# A helical minibinder against a CHAP domain

A tryptophan sits in a loop of this target, on a surface that mixes a few hydrophobic side chains with many arginines. The target is a CHAP domain-containing protein from Paracoccaceae, possibly just one domain of it, and the binder has 63 residues.

Target sequence: MSAPAPSSFNPVLQAKAIAEAKDKQARGIRVWCVPFARTASGIDLRGNAGTWWNAAKGVYYRGKAPEEGAVMVFAPHSSSRLGHVAVVSEVVSERKVLIDHANWQRSKISLKMPVIDVSANNDWSRVQVEGTPGVMGNARPMHGFVYPRKIGAASDAAQS

Starting binder: QSLLDQLASVHAQMQDAQEQLDELEANPSAANAGERRRLRRMLKRLNARDAEILRRMAEEARQ

The predicted pose of the binder on its target:
Amino acid sequence: MSAPAPSSFNPVLQAKAIAEAKDKQARGIRVWCVPFARTASGIDLRGNAGTWWNAAKGVYYRGKAPEEGAVMVFAPHSSSRLGHVAVVSEVVSERKVLIDHANWQRSKISLKMPVIDVSANNDWSRVQVEGTPGVMGNARPMHGFVYPRKIGAASDAAQS
Amino acid sequence: QSLLDQLASVHAQMQDAQEQLDELEANPSAANAGERRRLRRMLKRLNARDAEILRRMAEEARQ
Repeated sequence: MSAPAPSSFNPVLQAKAIAEAKDKQARGIRVWCVPFARTASGIDLRGNAGTWWNAAKGVYYRGKAPEEGAVMVFAPHSSSRLGHVAVVSEVVSERKVLIDHANWQRSKISLKMPVIDVSANNDWSRVQVEGTPGVMGNARPMHGFVYPRKIGAASDAAQS
Repeated sequence: QSLLDQLASVHAQMQDAQEQLDELEANPSAANAGERRRLRRMLKRLNARDAEILRRMAEEARQ
């Protein structure tokens, strides 16, 4: 709720990520969720999506509450064996967000895809993704959110 | 090394190699032409490896 300094979805970064992904599609180059999320969020993490939760520890602020511009980090699951990452483009309610991401379907860009928190305690540990309009997927595990604010950034250092 | 671990390694390398190639292709020159060719060959090998690993994983799932 009263999270660190507010961060918002950055439409300039989102436009850049979409343009880069569309260029790759036109050239027949594979589009991945990680490069898309990195460009769209400004969170400079790499590797497979499944490693992002641990890789963010001590580098970026992490939490269990959604925030526009944060990266939603999905745990590995049978349909995403190496994990998945997506950028929160809108917080609709306490249990609903829209996400912008790539490679939910191989090499495709998906914008404003609904995700519903179905966890008992509203901690976003289990979610359902509406990958097709009107069709909710099975509940799947989710690690949490990585915020686009580095631990020890200039604003944090100014407060010490 | 498990097939899933190998897949993870190949995907990470594919993403890294593509990022390096993208950076060089944004500023192509005679000086970096060799490296661009090396990265393209590497990506071709990694794509073949990806397909092989996926094929083997599918075979194991039918066991």

The tryptophan is target W32, and binder H11, M14 and Q15, all on helix 1, initially rest against it. Throughout, mutations are in the binder, and the partners named for a binder residue belong to the target. All structures and binding effects here are computed rather than measured, so they may be mistaken.

## Helix 1 and the surrounding arginines

The first variant combines L7→I, A12→G and D50→A. On helix 1, L7 leans on L82 and A12 grazes N48, while D50 on helix 2 forms a salt bridge with R30. Predicted affinity decreases sharply, and no reliable bound arrangement emerges. A lost charge pair and a helix loosened by glycine are both plausible causes.

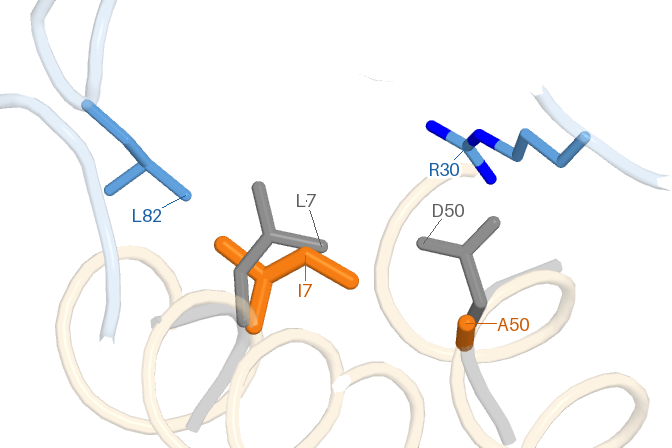
L7→I and D50→A are laid onto the earlier pose near target R30 and L82, with old side chains gray, new ones orange and target residues blue. Each close-up shows one of several predicted models, with close polar atoms joined by dashes; the text follows the consensus of the predictions, so the two can differ.

E19→P, also made from the starting design, replaces a helix 1 glutamate that pairs with R38 and R46. The variant ranks far lower and cannot be placed with confidence. Proline removes both the charge and a backbone hydrogen bond donor, so it may disturb the helix as well.

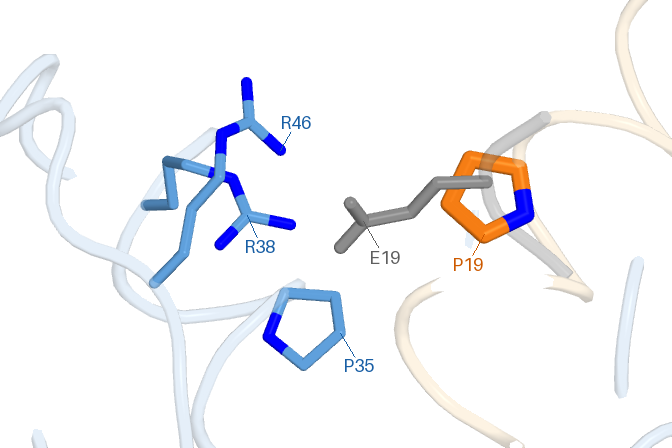
E19→P is shown beside target P35, R38 and R46.

## The face against W32

H11→Q changes a residue lying against W32 and L82. This variant is predicted to bind better and becomes the working design. Q11 touches only W32, and its neighbors rearrange: D5 gains a salt bridge with R81, A8 meets R81 and A12 meets L82. Meanwhile L4 and L7 leave L82, and A8 loses its backbone hydrogen bond to N48. The flexible glutamine may let the helix settle more comfortably.

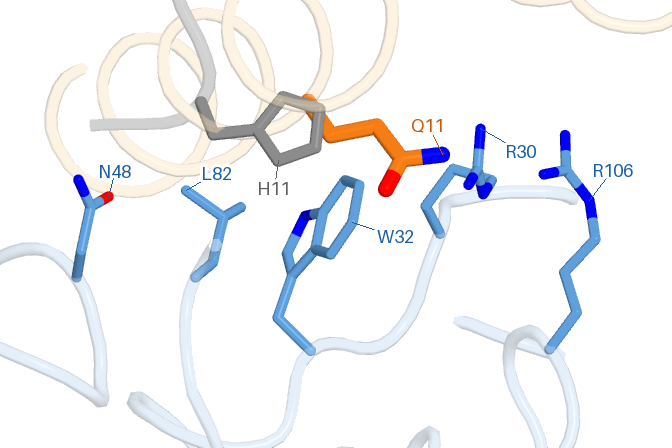
H11→Q is shown among target R30, W32, N48, L82 and R106.

Next come Q15→E and D22→E. In the working design, Q15 contacts W32, V34 and P35 and hydrogen bonds to the G47 backbone, while D22 pairs with K24. Predicted affinity decreases. E22 retains K24, but E15 keeps only W32, and E25 loses its salt bridge to R27. Although Q18 gains hydrogen bonds to W32 and the R30 backbone, a carboxylate at binder position 15 probably suits this partly nonpolar patch poorly.

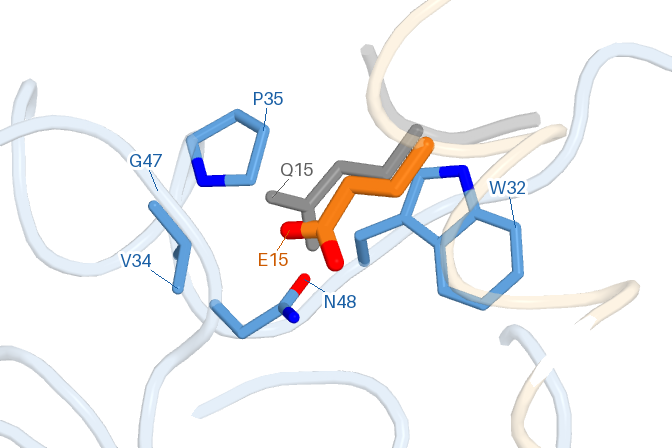
Q15→E is shown with target W32, V34, P35, G47 and N48.

Q11→I puts a branched hydrocarbon where glutamine rests on W32. The result ranks far lower, with no dependable pose. Branching close to the backbone may crowd a spot that the slimmer glutamine fits.

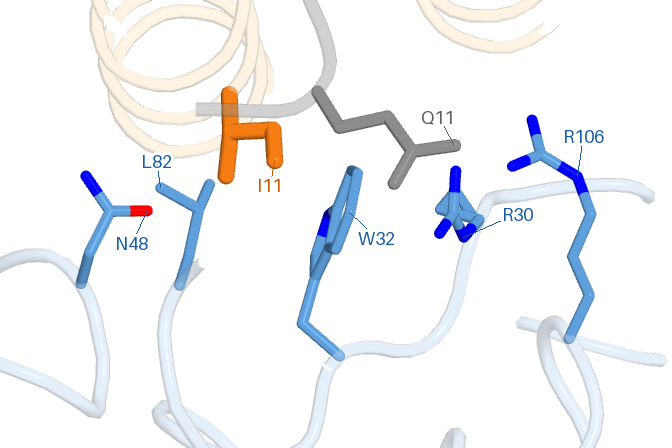
Q11→I is shown near target W32, N48 and L82.

Another variant carries Q15→M, D22→G and D50→V. Q15 occupies the patch beside W32, D22 pairs with K24, and D50 now bridges R30 and R106. It is predicted to bind much worse, and its placement is uncertain. Stripping acids from a binder facing so much positive charge is a likely cause, and the methionine cannot be judged separately.

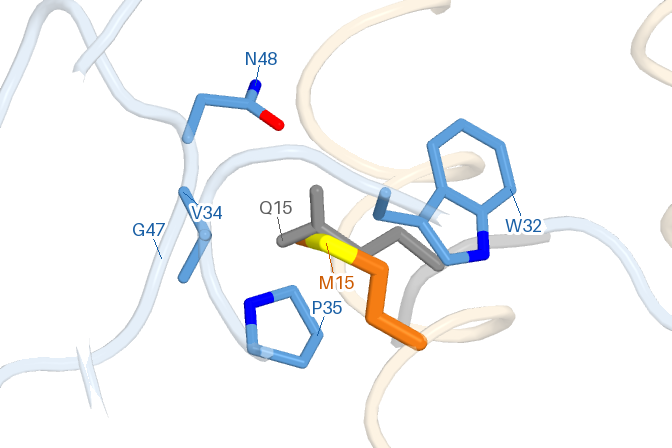
Q15→M is shown against target W32, V34, P35, G47 and N48.

L4→E and Q15→F alter a leucine touching R81 and the glutamine that hydrogen bonds to G47. Predicted affinity increases, and both mutations enter the working design. E4 only brushes R81, whereas F15 spreads across W32, V34, G47 and N48. A8 loses contact with L82, and E19 with P35. The ring's broad packing seems the likelier source of the gain, though the mutations arrive together.

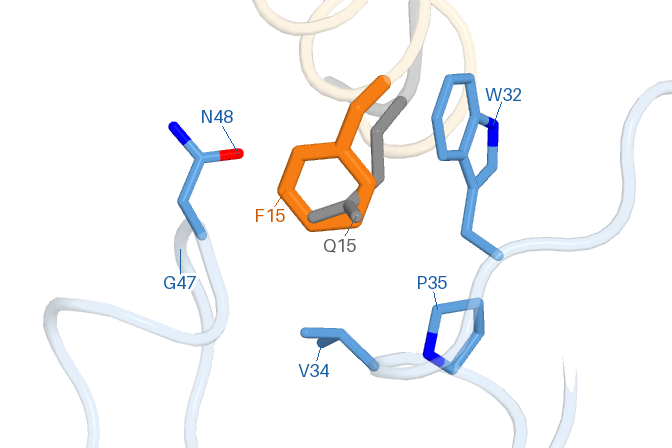
Q15→F is shown with target W32, V34, P35, G47 and N48.

## Helix 2 and target R106

A12→S, D50→E and L54→D span both helices. A12 touches L82, D50 pairs with R30 and R106, and L54 lies against R106. The variant ranks higher, and all three are carried forward. S12 keeps L82 and adds a hydrogen bond to N48. E50 preserves the salt bridges while also lying along R106, and D54 forms its own salt bridge to that arginine. Better charge matching and the added hydroxyl could each contribute.

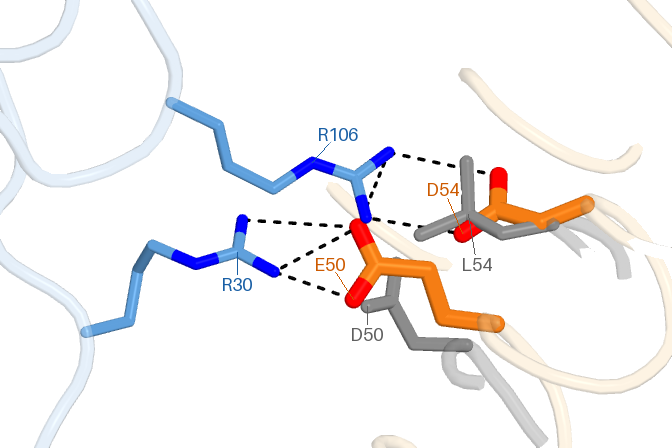
D50→E and L54→D are shown beside target R30 and R106.

## The central patch and its charged border

M14→Y and E19→Q replace a methionine on W32 and a glutamate now paired with R38 alone. Predicted affinity falls steeply. Y14 reaches R30 as well as W32, Q19 trades the salt bridge for a hydrogen bond to the R46 backbone, and S12 slips off L82. The missing charge may be responsible, or the bulky tyrosine may displace the helix.

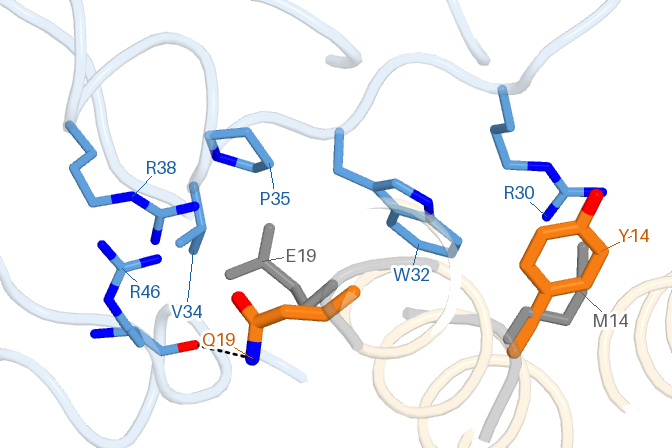
E19→Q and M14→Y are shown near target R30, W32, R38 and R46.

F15→Y adds a hydroxyl to the ring that covers W32, V34, G47 and N48. This variant is predicted to bind worse. The ring exchanges N48 for P35, and E19 gains a salt bridge to R46. The contacts do not readily explain the decline, though partly burying a hydroxyl may be costly.

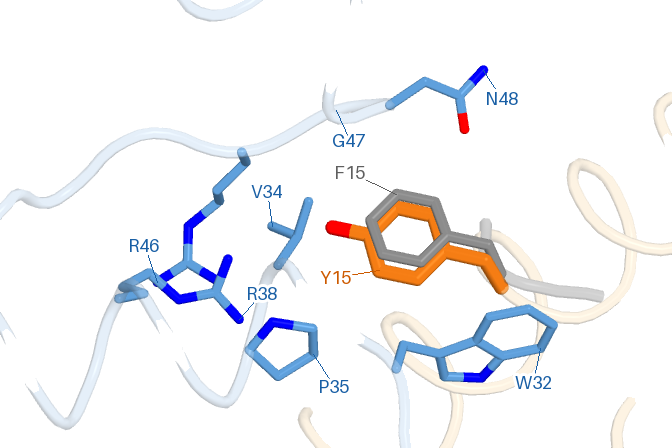
F15→Y is shown among target W32, V34, P35, G47 and N48.

E19→D shortens the acid paired with R38, and E25→L, farther along helix 1, removes the one paired with R27. Together they rank far below the working design. D19 bridges R38 and R46, while L25 finds no lasting partner. Either shorter reach or lost charge could matter, and this variant alone cannot separate them.

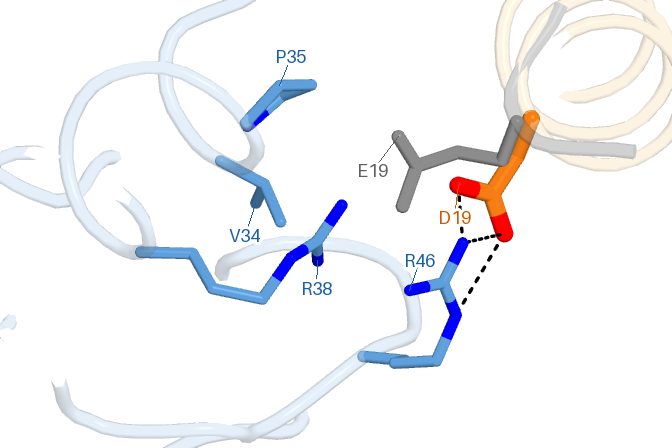
E19→D is shown with target V34, P35, R38 and R46.

E25→S and E50→K change the glutamate facing R27 and the one engaging R30 and R106. Predicted binding is much worse, and no convincing complex forms. A lysine beside these arginines would presumably turn attraction into repulsion, although the serine may play a part.

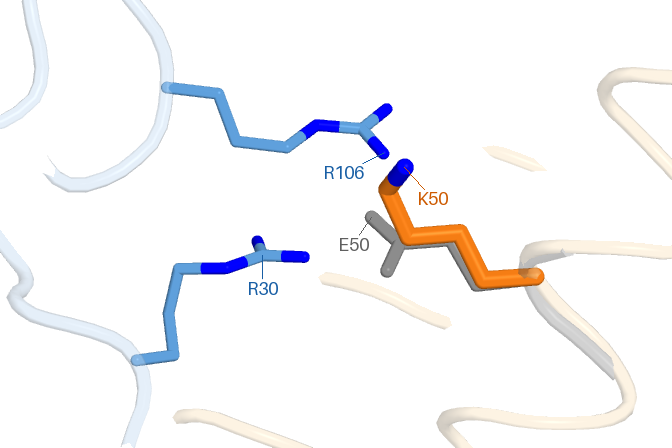
E50→K is laid onto the earlier pose beside target R30 and R106.

With F15→V, a small branched side chain replaces the ring spanning W32, V34, G47 and N48. Predicted affinity decreases. V15 reaches only W32, S12 loses L82 and Q18 loses I29, though E19 gains a hydrogen bond to the G47 backbone. Hydrophobicity alone seems insufficient without the size to cover the patch.

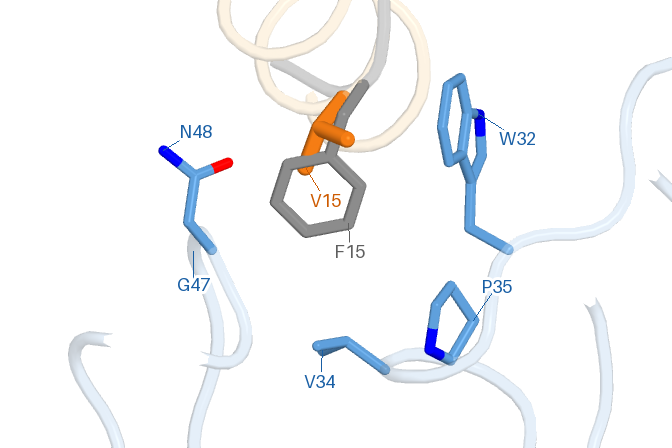
F15→V is shown against target W32, V34, P35, G47 and N48.

Q11→T, F15→Q and Q20→R change, respectively, a contact with W32, the ring beside it, and a helix 1 residue with no regular partner. The variant ranks far lower. T11 touches W32 and L82, Q15 touches W32 and hydrogen bonds to N48, and R20 stays free. A8 regains L82, and E19 regains R46. Lost aromatic packing, branching at binder position 11 and added positive charge may all outweigh those gains.

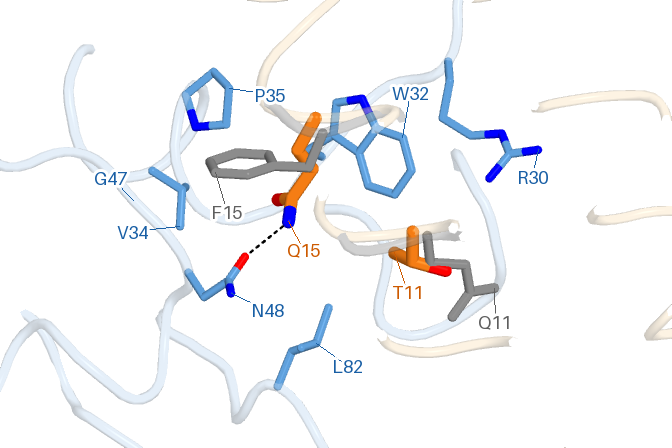
F15→Q and Q11→T are shown near target W32, V34, N48 and L82.

## Opposite target R27 and R38

E25→L on its own removes the glutamate paired with R27. Predicted affinity is essentially unchanged, and the working design stays as it is. L25 makes no persistent contact, and Q18 leaves I29. This salt bridge appears to contribute little, perhaps because water competes for it.

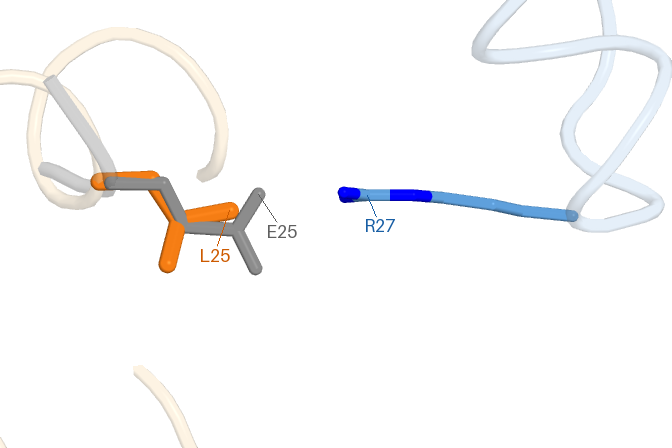
E25→L is shown beside target R27.

E19→D on its own trims a methylene from the acid paired with R38. It ranks lower. D19 pairs with R38 and R46, and binder E23 also picks up R46, while Q18 loses I29. The shorter acid may pull the helix out of its preferred seat despite the added salt bridges. The decline is milder than with E25→L alongside, suggesting that E25 matters more once binder position 19 is disturbed.

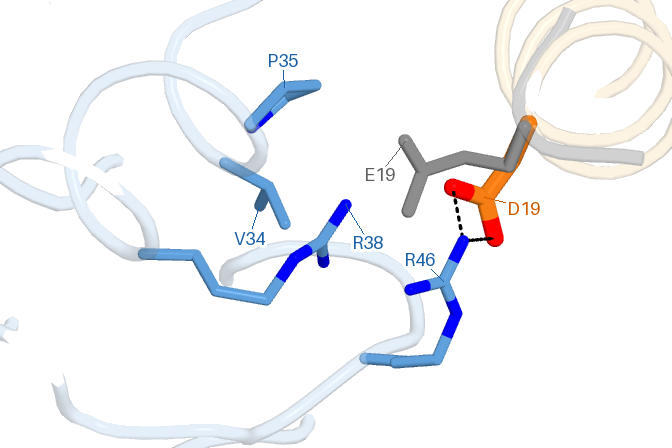
E19→D is shown among target V34, P35, R38 and R46.

## The whole interface

The best design carries L4→E, H11→Q, A12→S, Q15→F, D50→E and L54→D. It is predicted to bind far better than the starting design, with a confidently modelled interface.

Final binder: QSLEDQLASVQSQMFDAQEQLDELEANPSAANAGERRRLRRMLKRLNAREAEIDRRMAEEARQ

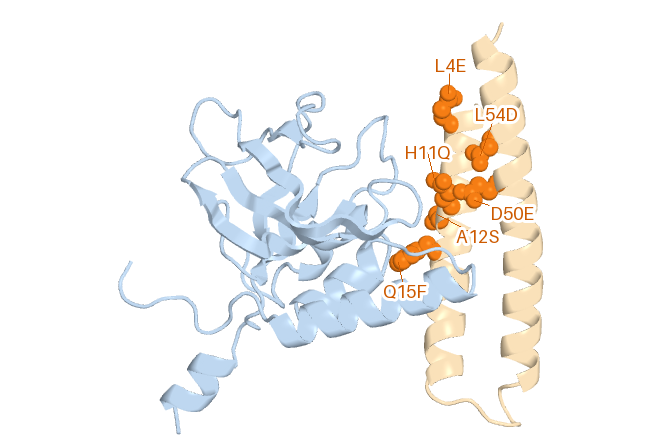
The final complex has the target pale blue, the binder pale orange and side chains that differ from the start as orange spheres.

The predictions favor a helix that gathers Q11, M14 and F15 around target W32. At binder position 15 they prefer a large nonpolar ring, with phenylalanine ahead of tyrosine and valine. At position 11, glutamine outranks histidine and, by a wide margin, isoleucine. Nearby, binder S12 offers a small hydrogen bonding group to target N48, though its own contribution is untested.

Around that center, the predictions favor acids facing the target's basic residues: D5 with R81, E19 with R38, D22 with K24, E50 with R30 and R106, and D54 with R106. Glutamate does better than aspartate at position 19, and E25 appears dispensable when changed alone. Support for the other acids comes only from modelled contacts or combined mutations. The changes to avoid are proline, and probably glycine, within helix 1, branching near the backbone at position 11, and, judging from the combined variants, loss or reversal of negative charge at positions 19 and 50.